The target was an NADPH-dependent FMN reductase-like domain-containing protein from Streptosporangiaceae, or possibly one domain of it: MGSGMKIIGIAGSLRRGAYVWRLLEASSWELPAAVDFEIWDGLDRIPPVSDGELPQPVDELCRAVSKADGMLITAPAHSTLPVQLSHALDWLSSPRAGAVLLGKPVGVVTACLRIHEAMWTQTQLRRSLGAAGAVVHGADLAVSSARSRFDATGQLADKEFRGRLRKVLDEVCSPSLARAGGSALFHDH

The starting design was a 66-residue minibinder: DEEARHERAEEAFRRLAEMRARGDISAQEADELMDIVLDNDGEETPELLAVYRRVGLPPLRRRRRR

This is the structural model for those sequences.
Amino acid sequence: MGSGMKIIGIAGSLRRGAYVWRLLEASSWELPAAVDFEIWDGLDRIPPVSDGELPQPVDELCRAVSKADGMLITAPAHSTLPVQLSHALDWLSSPRAGAVLLGKPVGVVTACLRIHEAMWTQTQLRRSLGAAGAVVHGADLAVSSARSRFDATGQLADKEFRGRLRKVLDEVCSPSLARAGGSALFHDH
Amino acid sequence: DEEARHERAEEAFRRLAEMRARGDISAQEADELMDIVLDNDGEETPELLAVYRRVGLPPLRRRRRR
Repeated sequence: MGSGMKIIGIAGSLRRGAYVWRLLEASSWELPAAVDFEIWDGLDRIPPVSDGELPQPVDELCRAVSKADGMLITAPAHSTLPVQLSHALDWLSSPRAGAVLLGKPVGVVTACLRIHEAMWTQTQLRRSLGAAGAVVHGADLAVSSARSRFDATGQLADKEFRGRLRKVLDEVCSPSLARAGGSALFHDH
Repeated sequence: DEEARHERAEEAFRRLAEMRARGDISAQEADELMDIVLDNDGEETPELLAVYRRVGLPPLRRRRRR
């Protein structure tokens, strides 16, 4: 079934009907055909970082990230990061997480009402993921929830955005596809 | 009026952040309401209006300030 490449997705919302959740699902259709995609949906169980024993949901998150070849995050762009997403990123940056993001490609897609309003959220995500050692792709990729709608099948209708999204997803998948092909050329900027 | 909707959305995000900071709503409740604002193109929904009423704030839509 799987090709040996796995991408996990996390939506920055606890609402299954939220735009960013639907965006994450729609984004999975733009992944290369050989990629196995799975949404990790335990975000509601992630507590704030604490000094005690590693909570079971955090251990589950760290294991899922560790087993994945890359990650895709969708997040709403408003005044703050969603609280459970922020907690998850804090845990993944913790030494107790076992450096599971180090060198790992992570795609980021933000949703906003106006595109230029995404910059603060994009900066926070780039900083948090970069501090954890992730290789961040699509930090400047944003979509307007007002203008980009989903069709009856759940796919994004905006062809230009889908093209930009596909480019980001290709970058996220490139290190794993390069390992299968033995090429180091994907380091070209 | 797209600009007016966006201005109302920005104020809604600010109100929700303040309610969260005061403890009037939880962080999770604030996040859910912010998602609803985003999902509804900045329009005030019954859910958002209900929270405004709970804390004594008027709707942003059609307010008149003279």

The site consisted mostly of target loops, around Ser13–Tyr19, Pro76–Gln84, Ala111–Glu117 and Ser145–Arg149. The binder's first helix faced target Leu113 and Arg114, while its second ran from target Val83 past Pro76 to Ser145. Every structure and binding outcome here was predicted by computer rather than measured.

Given p.Gln28Leu + p.Met34His, the binder was predicted to bind better than the starting design. Both positions lay in the second helix. Gln28 had rested on target Leu14, whereas leucine met Val83 and Gln84. His34 kept methionine's contact with target His78 and added a hydrogen bond to the Ala77 backbone. The nonpolar packing, the new bond or both may have helped, and this variant became the running best.

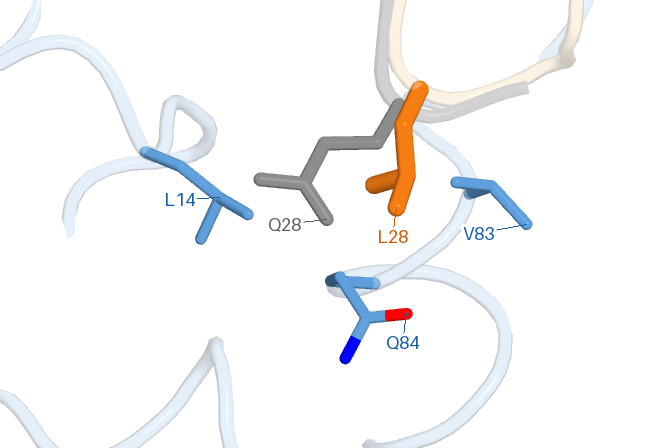
The p.Gln28Leu change, with the old side chain gray, the new one orange and target Leu14, Val83 and Gln84 blue. These views use one predicted model apiece and draw its polar contacts as dashes; the discussion ignores those that don't recur across predictions.

Next came p.Ala27Ser; modelled binding held steady. Alanine and serine both lay against target Val83 from the second helix, and although binder Arg20 gained contact with target Thr80, the running best stayed as it was.

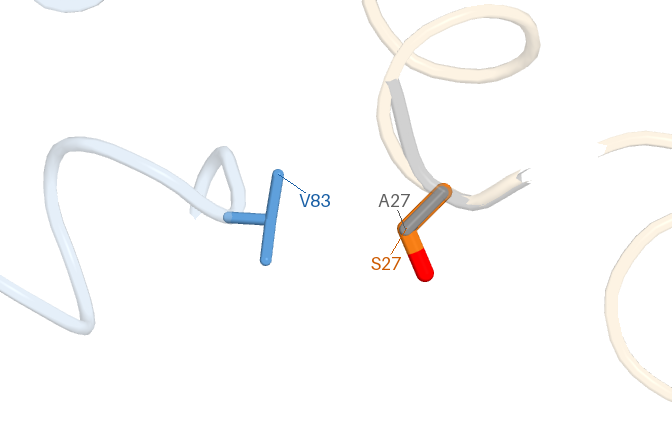
The p.Ala27Ser change beside target Val83.

With p.His6Ile + p.Asn40Ala, the predicted complex strengthened. In the first helix, His6 had only grazed target Leu113 and Arg114, while isoleucine settled against Arg114 and Ala146. In the second, Asn40 had brushed target Arg147, and alanine had no lasting partner. Better packing at position 6 seemed the likelier cause, though neither change was tested alone. Both were carried forward.

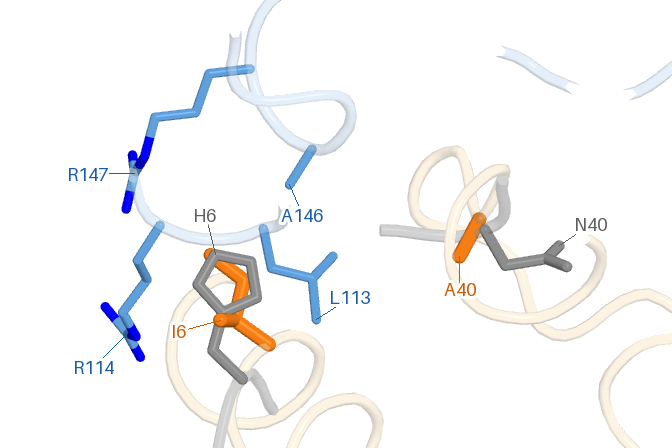
The p.His6Ile + p.Asn40Ala changes with target Leu113, Arg114, Ala146 and Arg147.

A binder given p.Asp31Asn was expected to bind worse. Like aspartate, asparagine at this second-helix position touched target Pro82 and hydrogen-bonded to the Val83 backbone, so the contacts did not explain the loss. A charged carboxylate may simply have been the better acceptor for a backbone NH.

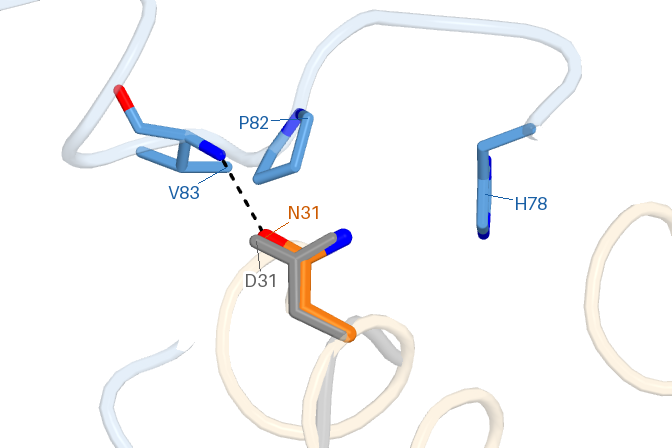
The p.Asp31Asn change with target His78, Pro82 and Val83.

When p.Ala9Ser was tried, computed binding dropped. Either residue reached target Leu113 from the first helix, but a hydroxyl probably suited that greasy neighbour less. Binder Arg20 also lost a hydrogen bond to target Thr80, and binder Ala27 left target Val83, while binder Asp41 gained a salt bridge to target Arg149.

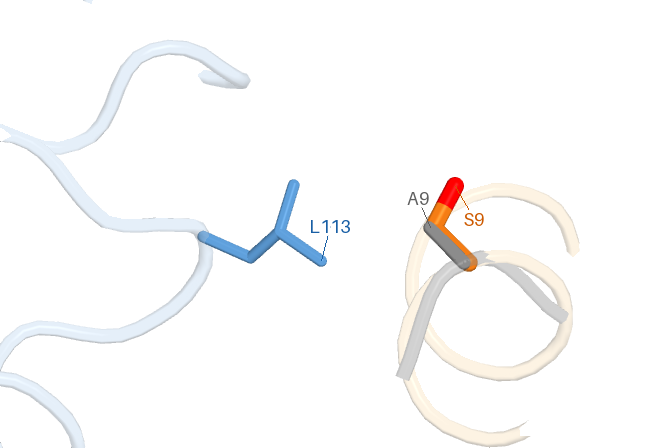
The p.Ala9Ser change beside target Leu113.

Owing to p.Ala17Met + p.Asp41Ile, the modelled complex weakened greatly. Ala17, in the first helix, had been just within reach of target Ser79, as had Asp41, in the loop after the second helix, of target Arg149. The variant could not be placed reliably, leaving the cause unclear.

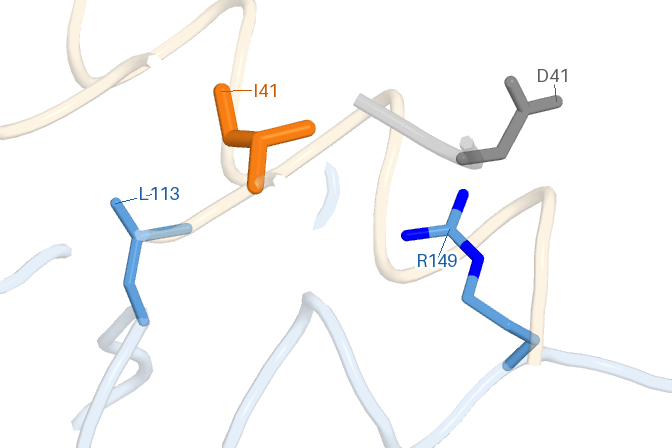
The p.Asp41Ile change laid onto the earlier design's pose, near target Leu113 and Arg149.

On receiving p.His34Ala + p.Asp39Phe, the binder was predicted to bind worse. Ala34 still touched target His78 but lost the bond to the Ala77 backbone. Further along the second helix, Phe39 leaned on target Tyr19 and Arg22, where aspartate had skimmed Gly17 and Tyr19. The aromatic packing apparently did not make up for the polar groups removed, though the two effects could not be separated.

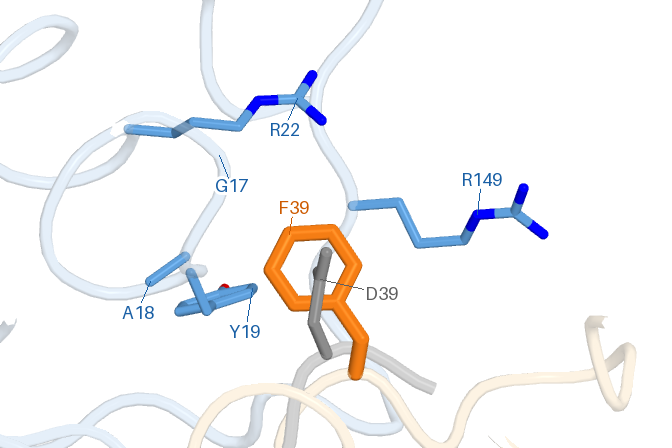
The p.Asp39Phe change with target Gly17, Ala18, Tyr19, Arg22 and Arg149.

The next variant carried p.Asp35Arg; predicted binding fell sharply. From the second helix, Asp35 had hydrogen-bonded to target Ser13 and touched Ala18. Arginine gave no trustworthy arrangement, plausibly because a long cation was a poor match for a loop bearing target Arg15.

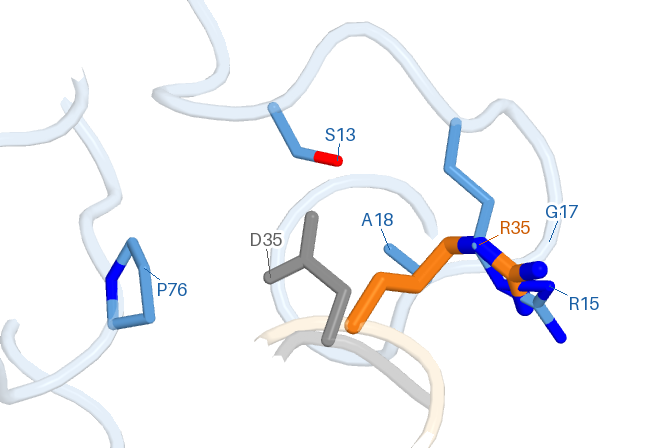
The p.Asp35Arg change laid onto the earlier design's pose, near target Ser13, Arg15 and Ala18.

With p.Ala17Leu + p.Asp31Thr, the computed complex became far weaker, and its geometry was uncertain. Threonine may have been unable to reproduce Asp31's hold on target Pro82 and the Val83 backbone. Leucine may also have crowded target Ser79, which Ala17 had only grazed. That would fit the methionine variant, but position 17 was never changed alone.

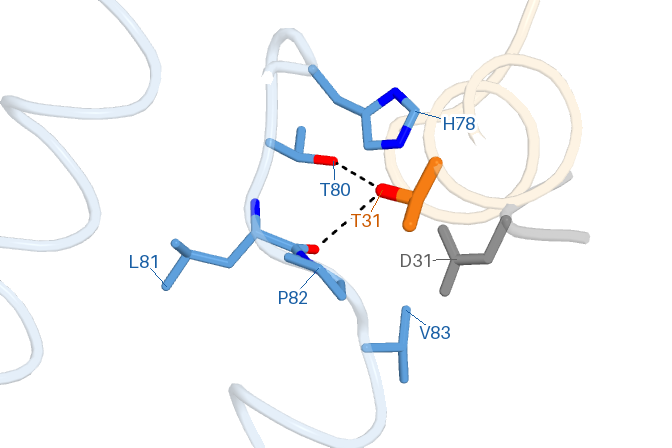
The p.Asp31Thr change with target His78, Thr80, Pro82 and Val83.

Given p.Asp41Glu, the binder was expected to bind much as before. The longer acid reached from the loop to target Ser145 and Ser148, where aspartate had merely brushed Arg149. More contact brought no evident benefit, and the change was not kept.

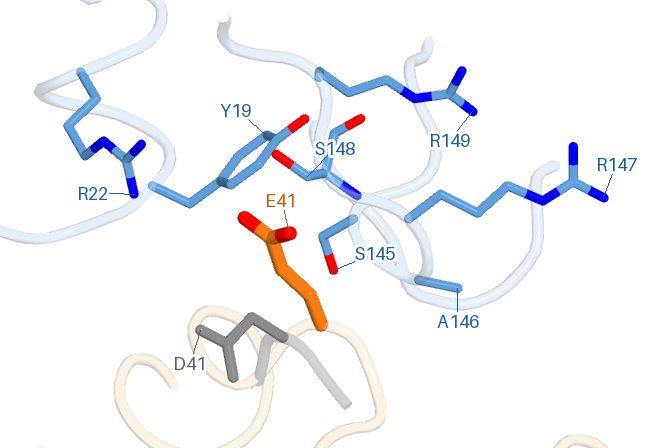
The p.Asp41Glu change with target Ser145, Ser148 and Arg149.

Then p.Leu38Lys was tried; modelled binding dropped steeply. Leu38, late in the second helix, had nestled among target Pro76, Ala111, Cys112, Leu113 and Ser145, with a backbone hydrogen bond to Ser145. Lysine retained only Pro76, presumably because this largely nonpolar pocket offered nothing to offset the cost of burying a charge.

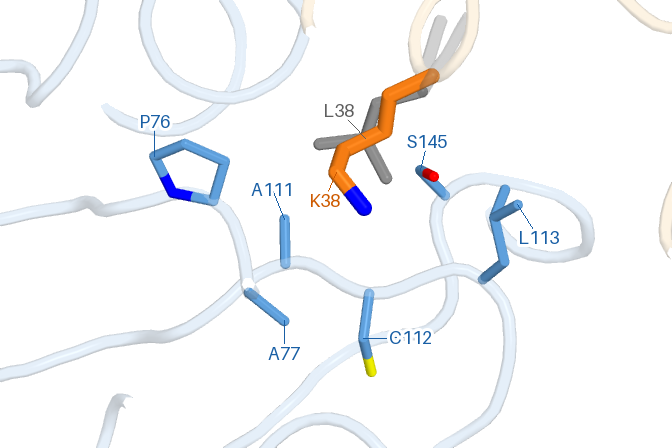
The p.Leu38Lys change with target Pro76, Ala111, Cys112, Leu113 and Ser145.

As a result of p.Asp35Tyr + p.Leu38Met, the predicted complex weakened greatly. Tyr35 traded the hydrogen bond with target Ser13 for one to the Gly12 backbone and lay against Ser13, Arg15 and Pro76. Met38 kept only target Pro76 and Ala111. The bulky ring may have kept the helix from seating, or methionine may have fitted the pocket poorly.

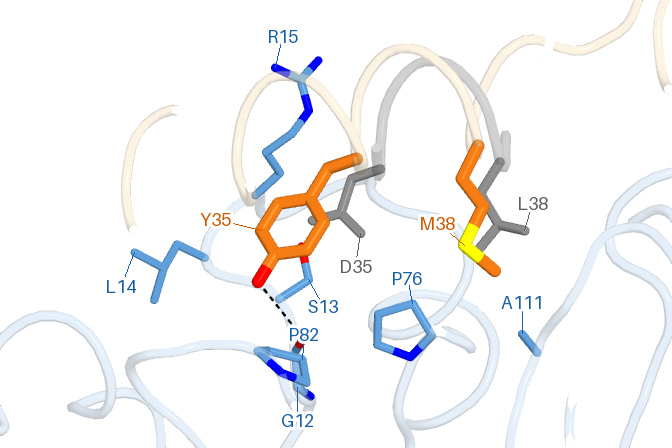
The p.Asp35Tyr + p.Leu38Met changes with target Gly12, Ser13, Arg15, Pro76 and Ala111.

A binder given p.Asp41Gly was predicted to bind better. Where aspartate had brushed target Arg149, glycine also lightly touched Leu113, Ser145 and Ala146, and binder Asp35 gained packing against target Arg15. Since glutamate had made little difference, shedding the side chain or freeing the backbone may have let the loop settle more comfortably. This became the running best.

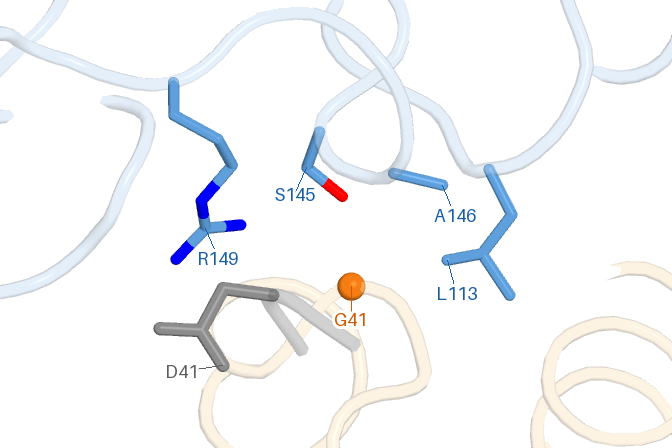
The p.Asp41Gly change, with the old binder laid onto the new pose, near target Leu113, Ser145, Ala146 and Arg149.

Next was p.Arg20Trp; computed binding fell a long way. Arg20 had hydrogen-bonded to target Thr80 from the first helix, whereas tryptophan found no stable partner. The binder shifted, its Leu38 losing target Ser145 and its Ile6 losing target Ala146, although its Asp31 gained a bond to target His78. Arginine's flexible polar reach may have helped position the binder, or the rigid ring may have displaced it.

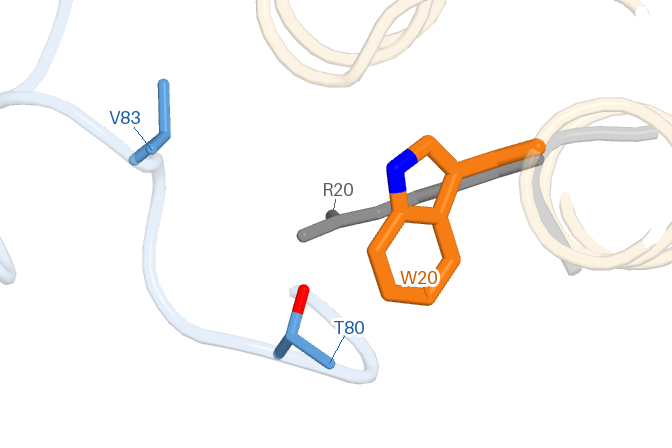
The p.Arg20Trp change with target Thr80 and Val83.

With p.Glu2Ala + p.Glu3Lys, the predicted complex stayed about as strong. At the start of the first helix, position 2 gave up a glancing contact with target Ala146, and Lys3 only grazed target Arg114, where glutamate had formed a salt bridge. Binder Ile6 exchanged target Ala146 for Leu113. The bridge appeared dispensable, perhaps because binder Glu10 also paired with that arginine. Neither change was kept.

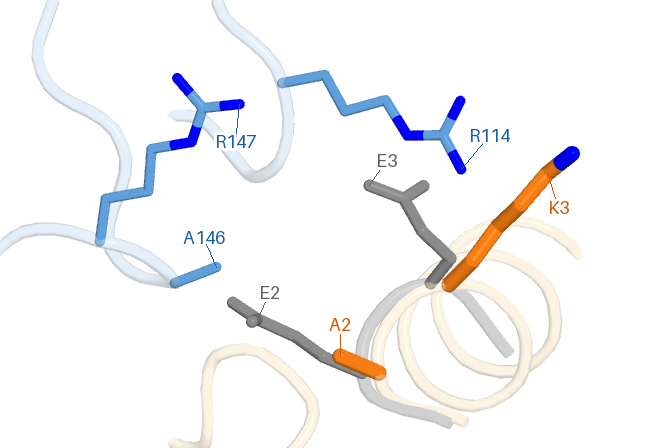
The p.Glu2Ala + p.Glu3Lys changes with target Arg114, Ala146 and Arg147.

On receiving p.Leu38Gln + p.Gly41Glu, the binder was expected to bind worse. Gln38 lost leucine's hold on target Ser145 but touched Pro76, Cys112 and Leu113 and bonded to the Ala111 backbone. Glu41 pressed on target Leu113, Ser145 and Ala146, which glycine had only skimmed, and bonded to the backbone of the latter two. The new hydrogen bonds may not have repaid the cost of stripping water from polar groups or losing glycine's freedom.

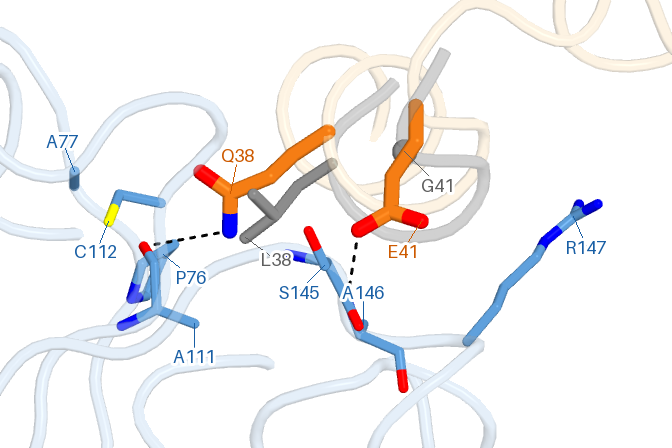
The p.Leu38Gln + p.Gly41Glu changes with target Pro76, Ala111, Cys112, Ser145 and Ala146.

The best design overall carried p.His6Ile + p.Gln28Leu + p.Met34His + p.Asn40Ala + p.Asp41Gly and was predicted to bind far better than the start, with a confidently modelled interface: DEEARIERAEEAFRRLAEMRARGDISALEADELHDIVLDAGGEETPELLAVYRRVGLPPLRRRRRR

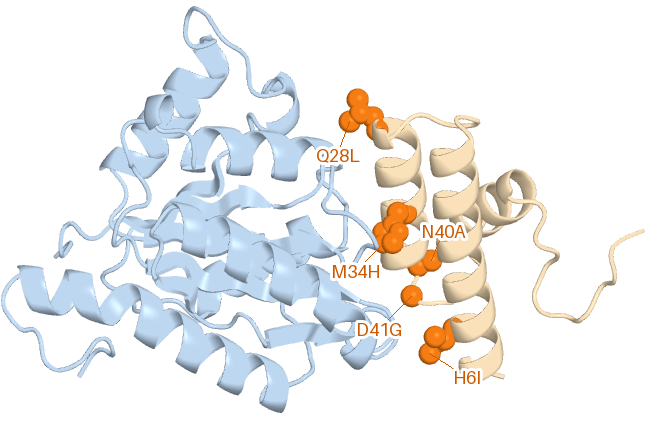
The final complex, with the target pale blue, the binder pale orange and side chains that differ from the start as orange spheres.

The predictions favored an interface carried by the binder's second helix: leucine at 38 in the pocket around target Pro76, Ala111 and Cys112, aspartate at 35 by target Ser13 and Arg15, and aspartate at 31 against the target's Val83 backbone. Leucine at 28, on target Val83, and histidine at 34, bonded to target Ala77, were favored as a pair. The first helix did best with alanine at 9, arginine at 20 and isoleucine at 6, the last introduced alongside alanine at 40. In the loop, glycine was preferred at 41.

The predictions argued against lysine at 38, arginine at 35, asparagine at 31, serine at 9 and tryptophan at 20. Less certainly, because they came in pairs, they disfavored bulk at 17, tyrosine at 35 and other replacements for Leu38. On this target, matching each side chain's size and polarity to its surroundings appeared to matter more than adding contacts.